# A minibinder against single-stranded DNA-binding protein

The target is single-stranded DNA-binding protein.

Target sequence: MNDIKLLGRLTGNPELKQSASGRVYAWFTVAVPRQNNREEADFIRCVAFDKLAQAIAQHCGKGRQVLAHGRLQVSTSTDAATQQTRYHHTVVVSNTHFLHDPNRATAAA

Starting binder: SKARALLDEFERKAAAAIASGSRRAKRRVKNDAMGEVNMFFDESPNASPEDQKLASELMDRVIAFWIDHLGPQ

Every structure and binding effect described here is a computed prediction, not a measurement.

## The aromatic surface and Arg45

The first candidate carries N31Q and I63W, and its predicted affinity is much lower than that of its parent, the starting binder. Position 31, on helix 2, only grazes the target either way. Ile63, on helix 3, rests against the target's Tyr25, Trp27 and Val47. Tryptophan also reaches target Phe49 and Thr90, but binder Phe41 loses target Trp27, suggesting that the added bulk disturbs the surrounding fit.

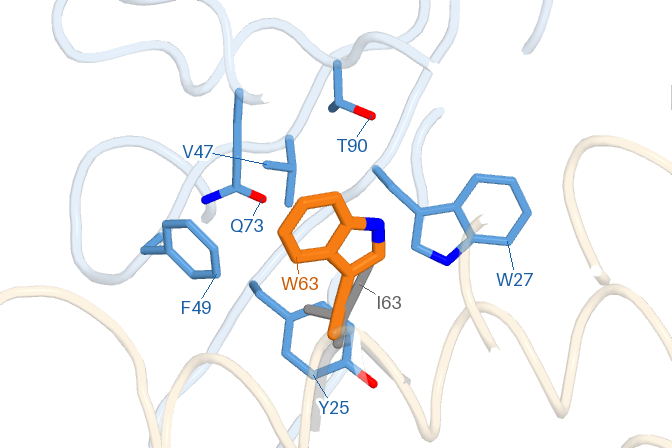
I63W among target Tyr25, Trp27, Val47 and Phe49, with the old side chain gray, the new one orange and target residues blue. Dashes in these pictures mark polar contacts in a single prediction; a bond that most other predictions lack is treated as absent in the text.

With F41Q and D42Y on helix 2, the binder is predicted to bind far more weakly. Phe41 lies against target Trp27 and Arg45, and Asp42 forms a salt bridge with that arginine. Their replacements hydrogen-bond to the target's Arg45 and Phe43 backbone, respectively, which seems a poor exchange for aromatic packing and a charge pair.

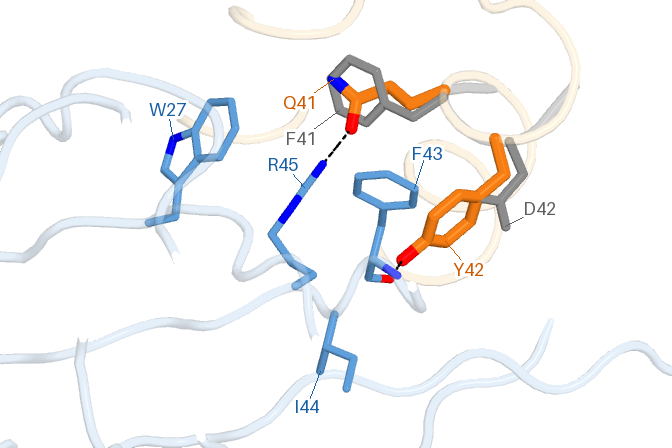
F41Q and D42Y beside target Trp27, Phe43 and Arg45.

## Along helix 2 and across to Trp27

M39K with M59H sharply lowers predicted affinity. In the parent, Met39 meets target Arg86 and His88, while Met59, on helix 3, lies against target Trp27. Both mutations make nonpolar contacts polar, but the candidate cannot be placed reliably on the target, so its new contacts are unknown.

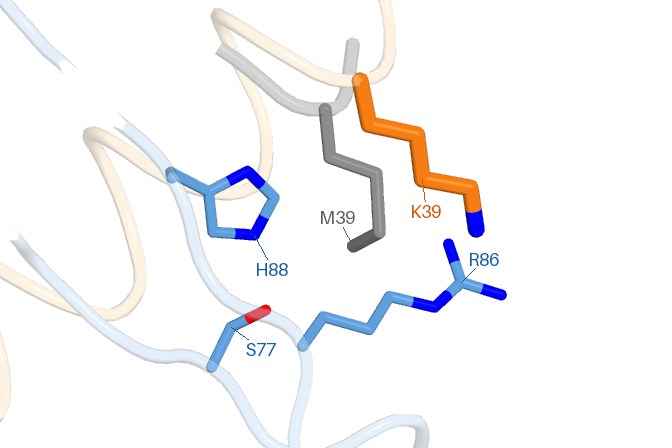
M39K near target Ser77, Arg86 and His88.

A candidate combining K30I and D32A is predicted to bind more weakly. Binder Lys30 brushes target Gln73, whereas isoleucine finds no lasting partner. Binder Asp32 skims target Thr76 and Ser77, and alanine skims only Thr76. Such marginal contacts do not explain the decline.

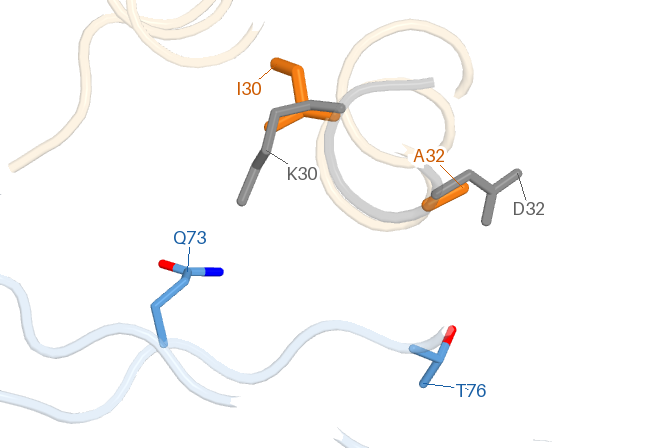
K30I and D32A with target Gln73 and Thr76.

Predicted affinity is much lower for F41H with I63V. The parent's Phe41 and Ile63 both touch target Trp27, and no dependable model of the new complex emerges. A more polar ring and a shorter aliphatic side chain may cover this surface too poorly.

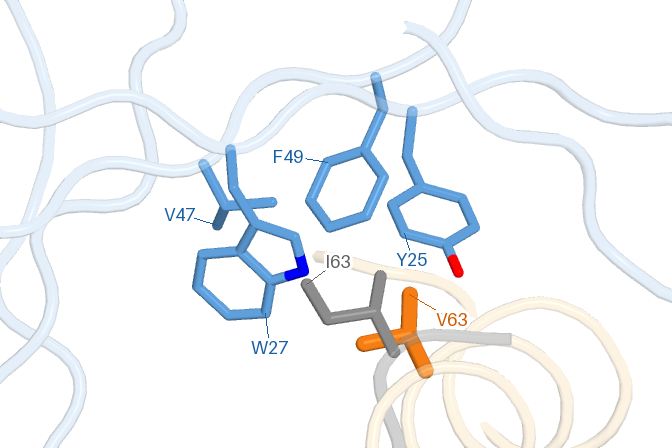
I63V facing target Tyr25, Trp27, Val47 and Phe49.

E43Q and M59E together give far weaker predicted binding. The first removes the charge that pairs binder Glu43 with target Arg86, and the second puts a carboxylate where methionine meets target Trp27. Either could be costly, but the bound arrangement is too uncertain to tell.

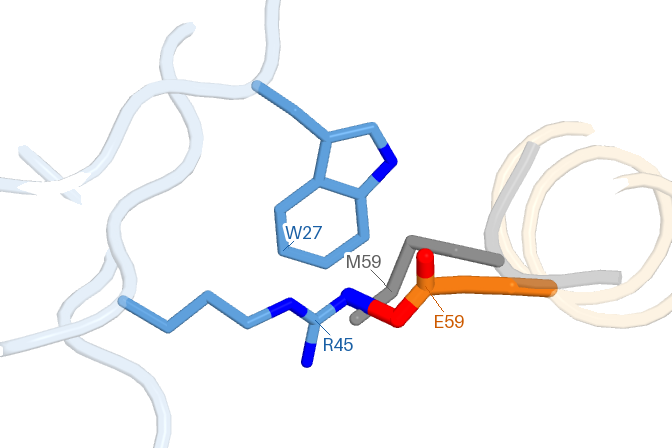
M59E near target Trp27 and Arg45.

## The Ser19–Ser21 turn, Lys17 and His88

Pairing M59E with D68Y makes predicted affinity much lower. Binder Asp68 hydrogen-bonds to the target's Ser19 and Ser21 side chains and to the backbone of Ala20 and Ser21. A compact carboxylate suits such clustered donors in a way tyrosine probably cannot. The candidate has no reliable placement, however, and the charge introduced beside target Trp27 may share the blame.

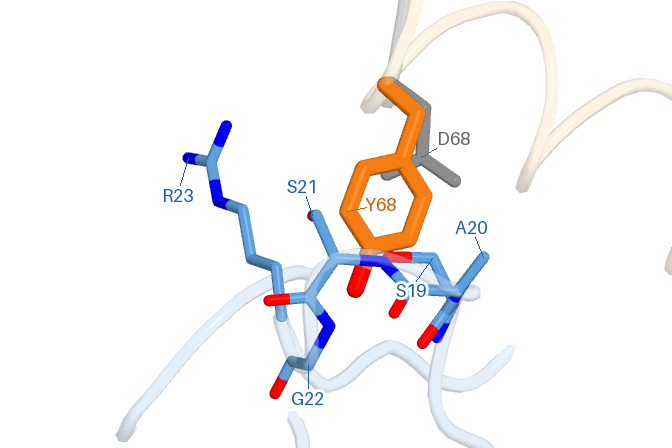
D68Y laid onto the parent's pose, beside target Ser19 through Arg23.

The G35K and D60V candidate is expected to bind far more weakly. In the parent, the Gly35 backbone hydrogen-bonds to target His88, while Asp60 forms a salt bridge with target Lys17 and hydrogen bonds with Tyr25 and Trp27. The new contacts cannot be assigned, but lysine may crowd a close approach, and valine has no polar side chain to offer.

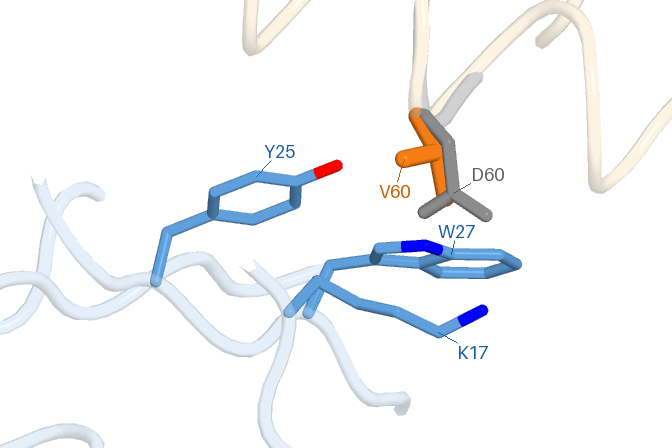
D60V laid onto the parent's pose, with target Lys17, Tyr25 and Trp27.

## The edges at Arg86 and Arg23

With M39R and P72A, predicted affinity is higher, and this candidate becomes the parent. Arg39 keeps methionine's contacts with target Arg86 and His88, despite the like charge of Arg86, and extends to target Ser77, the Thr78 backbone and Asp79, where it forms a salt bridge. In the binder's tail, Ala72 still touches target Phe49 and adds a backbone hydrogen bond to target Arg23. Either mutation could supply the gain.

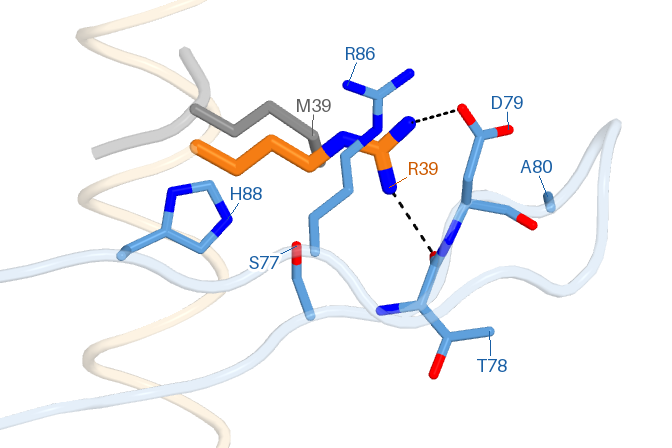
M39R among target Ser77, Thr78, Asp79, Arg86 and His88.

Adding A64L and A72R greatly weakens predicted binding. Leu64 retains alanine's contact with target Ser19 and reaches Tyr25, yet binder Asp68 loses hydrogen bonds to the target's Ser19–Ser21 turn, perhaps because leucine holds it away. Arg72 brings a positive charge close to target Arg23, and its backbone bonds to target Arg71 instead.

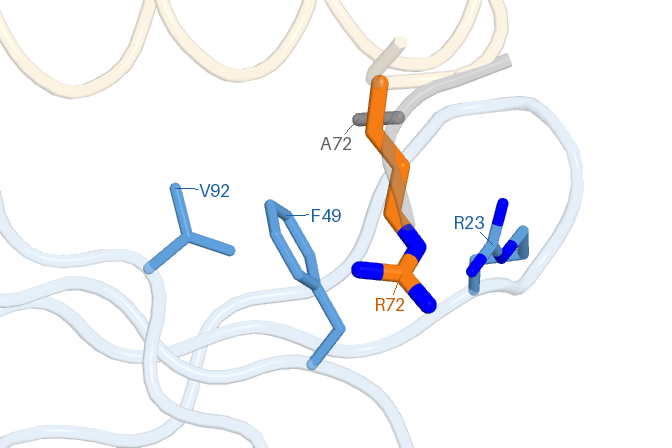
A72R near target Arg23, Phe49 and Val92.

The candidate with K2L and E43D is predicted to bind more tightly, and both mutations join M39R and P72A in the new parent. Position 2, on helix 1, has no persistent target contact before or after, and Asp43 pairs with target Arg86 just as glutamate does. These contacts leave the improvement unexplained.

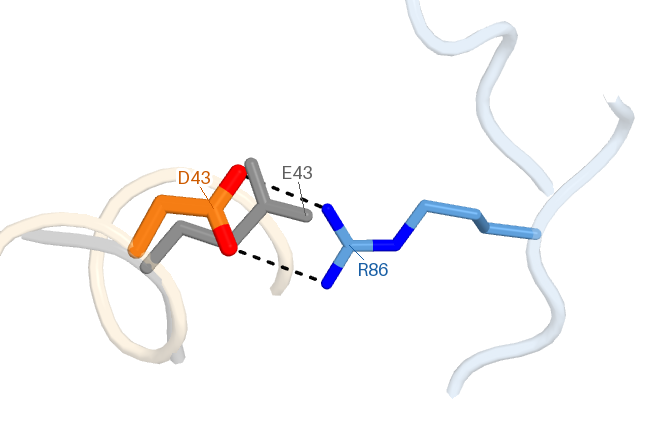
E43D opposite target Arg86.

## The surface beneath helix 3

S56T with D60H lowers predicted affinity. Binder Ser56 sits against target Trp27, which threonine only brushes. His60 lies against target Lys17, Tyr25 and Trp27 and still hydrogen-bonds to Tyr25, but lacks aspartate's salt bridge to Lys17 and hydrogen bond to Trp27. The extra packing apparently fails to offset these losses.

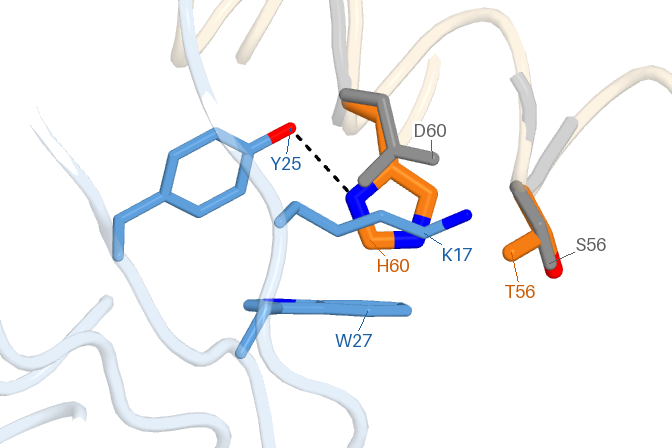
S56T and D60H with target Lys17, Tyr25 and Trp27.

For A64K and I67R, the prediction is much weaker binding. Binder Ala64 touches target Ser19, and Ile67 nestles among target Ser19, Arg23, Tyr25 and Phe49. Long cationic side chains could crowd this site and repel Arg23, though there is no trustworthy model of the complex to confirm it.

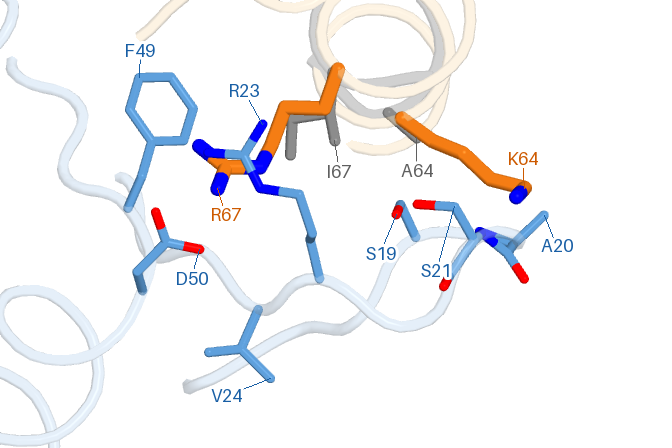
A64K and I67R laid onto the parent's pose, near target Ser19, Arg23 and Phe49.

M59F and W66H bring a large fall in predicted affinity. Phe59 preserves methionine's contact with target Trp27, although binder Phe41 loses its own. Trp66 spans target Phe49, Gln73 and Val92, whereas histidine scarcely reaches that glutamine. Uncovering this largely nonpolar patch is a plausible cost.

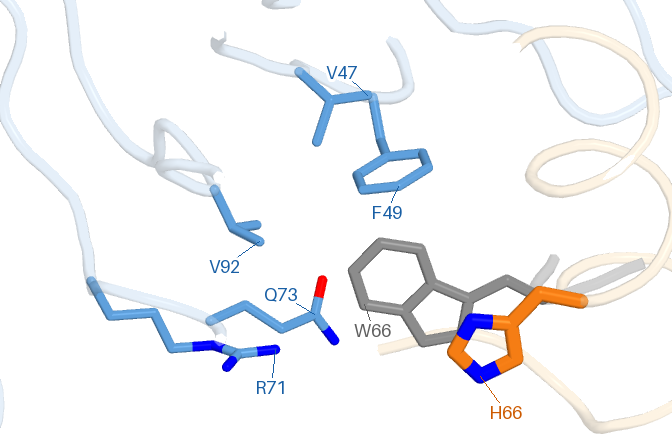
W66H over target Val47, Phe49, Gln73 and Val92.

A binder bearing F41Y and M59Q is predicted to bind far more weakly. Tyr41 keeps target Arg45 but leaves Trp27, which Gln59 still touches, now with a polar side chain. Binder Ser56 also loses contact with that tryptophan, and Asp60 loses its hydrogen bond to it. The target's indole seems better served by phenylalanine and methionine.

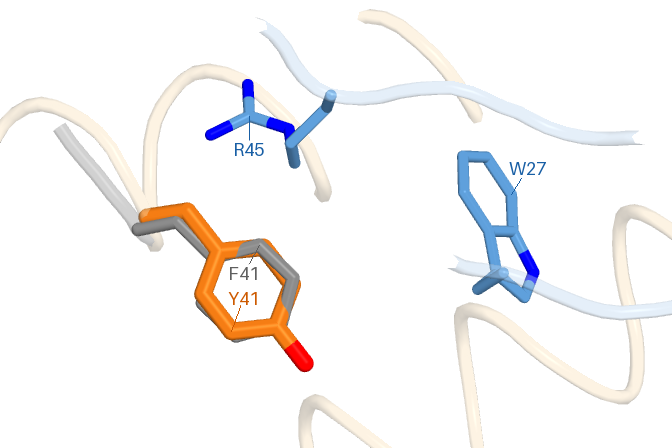
F41Y beside target Trp27 and Arg45.

## Ser77 and Arg86

Predicted affinity is lower with E36H and D43Q. His36 settles against target Ser77, which the parent's glutamate only skims, while binder Arg39 loses that contact. Neutral Gln43 gives up the salt bridge with target Arg86, suggesting that an acid is useful here.

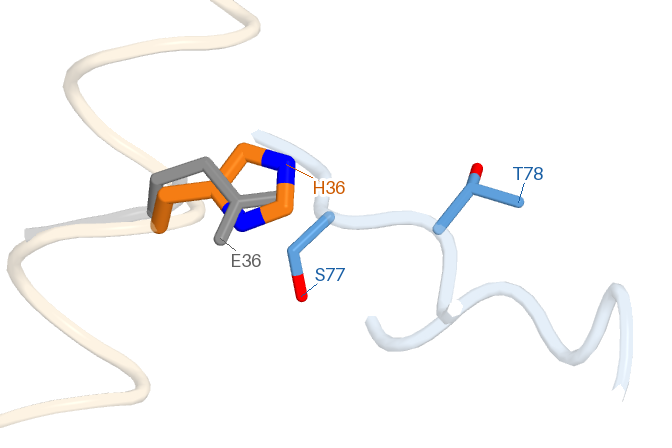
E36H next to target Ser77 and Thr78.

## Around Tyr25 and His88

The combination of D60E and A64L has much lower predicted affinity. Glutamate keeps the charge of binder Asp60 but may overshoot its target partners Lys17, Tyr25 and Trp27. Leucine again adds bulk beside target Ser19. The candidate's position on the target is unresolved, and the two effects cannot be separated.

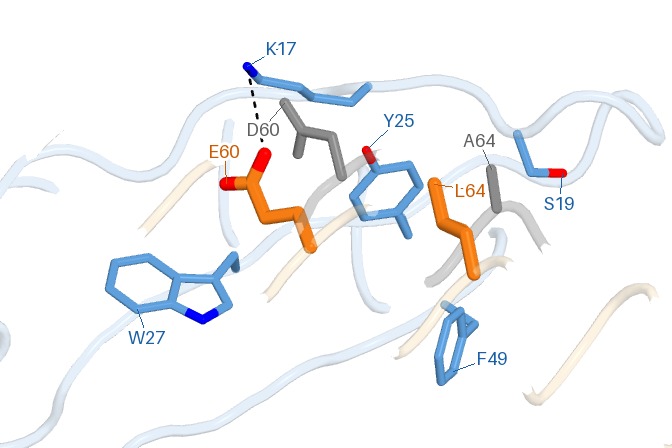
D60E and A64L with target Lys17, Ser19, Tyr25 and Trp27.

R39P with D60E is predicted to bind much more weakly. Proline removes the long side chain that meets target Ser77, Arg86 and His88, and probably distorts helix 2. No credible bound arrangement is found, and with so disruptive a companion the cost of Glu60 itself remains uncertain.

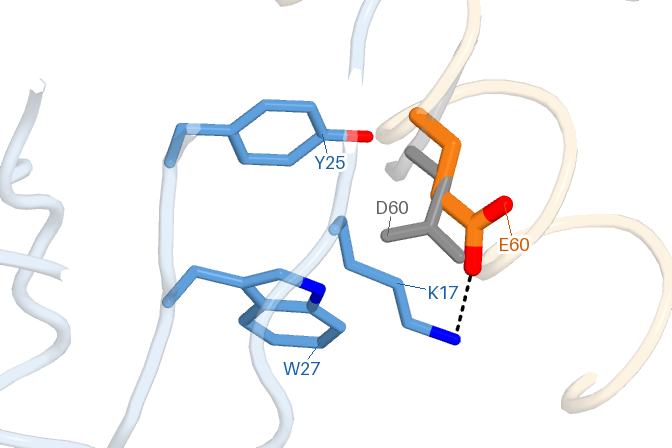
D60E facing target Lys17, Tyr25 and Trp27.

N38T and I63W reduce predicted affinity steeply. Binder Asn38 hydrogen-bonds to target Arg45 and Thr90 and lies against Arg45 and His88; threonine keeps only the bond to Arg45. Trp63 adds target Arg45 and Thr90 to isoleucine's contacts, but binder Met34 and Gly35 lose target Ser75, and Arg39 loses Ser77. Again, the larger ring appears to gain contact at the expense of helix 2.

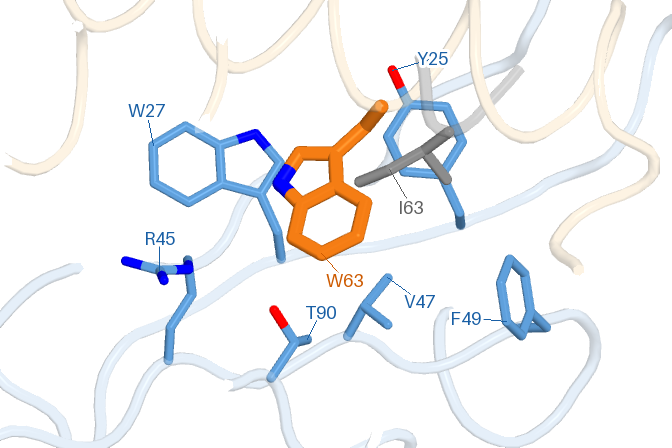
I63W among target Tyr25, Trp27, Arg45, Val47 and Thr90.

## The interface as a whole

The best design carries K2L, M39R, E43D and P72A, and its predicted affinity is much higher than the starting binder's. Its interface is modelled with confidence.

Final sequence: SLARALLDEFERKAAAAIASGSRRAKRRVKNDAMGEVNRFFDDSPNASPEDQKLASELMDRVIAFWIDHLGAQ

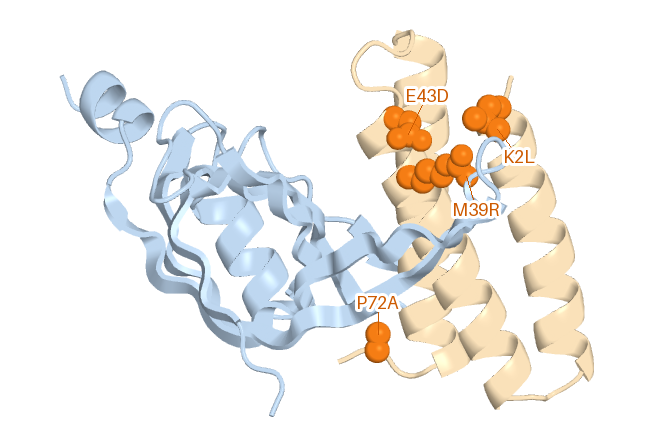
The final complex, with the target pale blue, the binder pale orange and side chains that differ from the start as orange spheres.

Because every candidate changes two positions, preferences at single sites are inferences. The predictions favor a closely fitted nonpolar center: binder Phe41, Met59 and Ile63 around target Trp27, and binder Trp66 and Ile67 against target Phe49. They also favor keeping binder Gly35 and Ala64 small, and retaining the Asn38 amide beside target Arg45 and Thr90.

Around this center, the favored binder presents short acids: Asp42 to target Arg45, Asp43 to Arg86, Asp60 to Lys17, Tyr25 and Trp27, and Asp68 to the Ser19–Ser21 turn. The predicted gains come with changes outside the center, including a long arginine at binder position 39 and an alanine at 72 whose backbone bonds to target Arg23. The salt bridge from Arg39 to target Asp79 is absent from the final model, so packing appears to be its steadier role.

The predictions argue against making the nonpolar center polar, enlarging binder positions 63 and 64, removing the interface acids, adding positive charge near target Arg23, or placing proline within helix 2. On this surface, a larger side chain that touches more of the target often comes with lost contacts elsewhere and lower predicted affinity.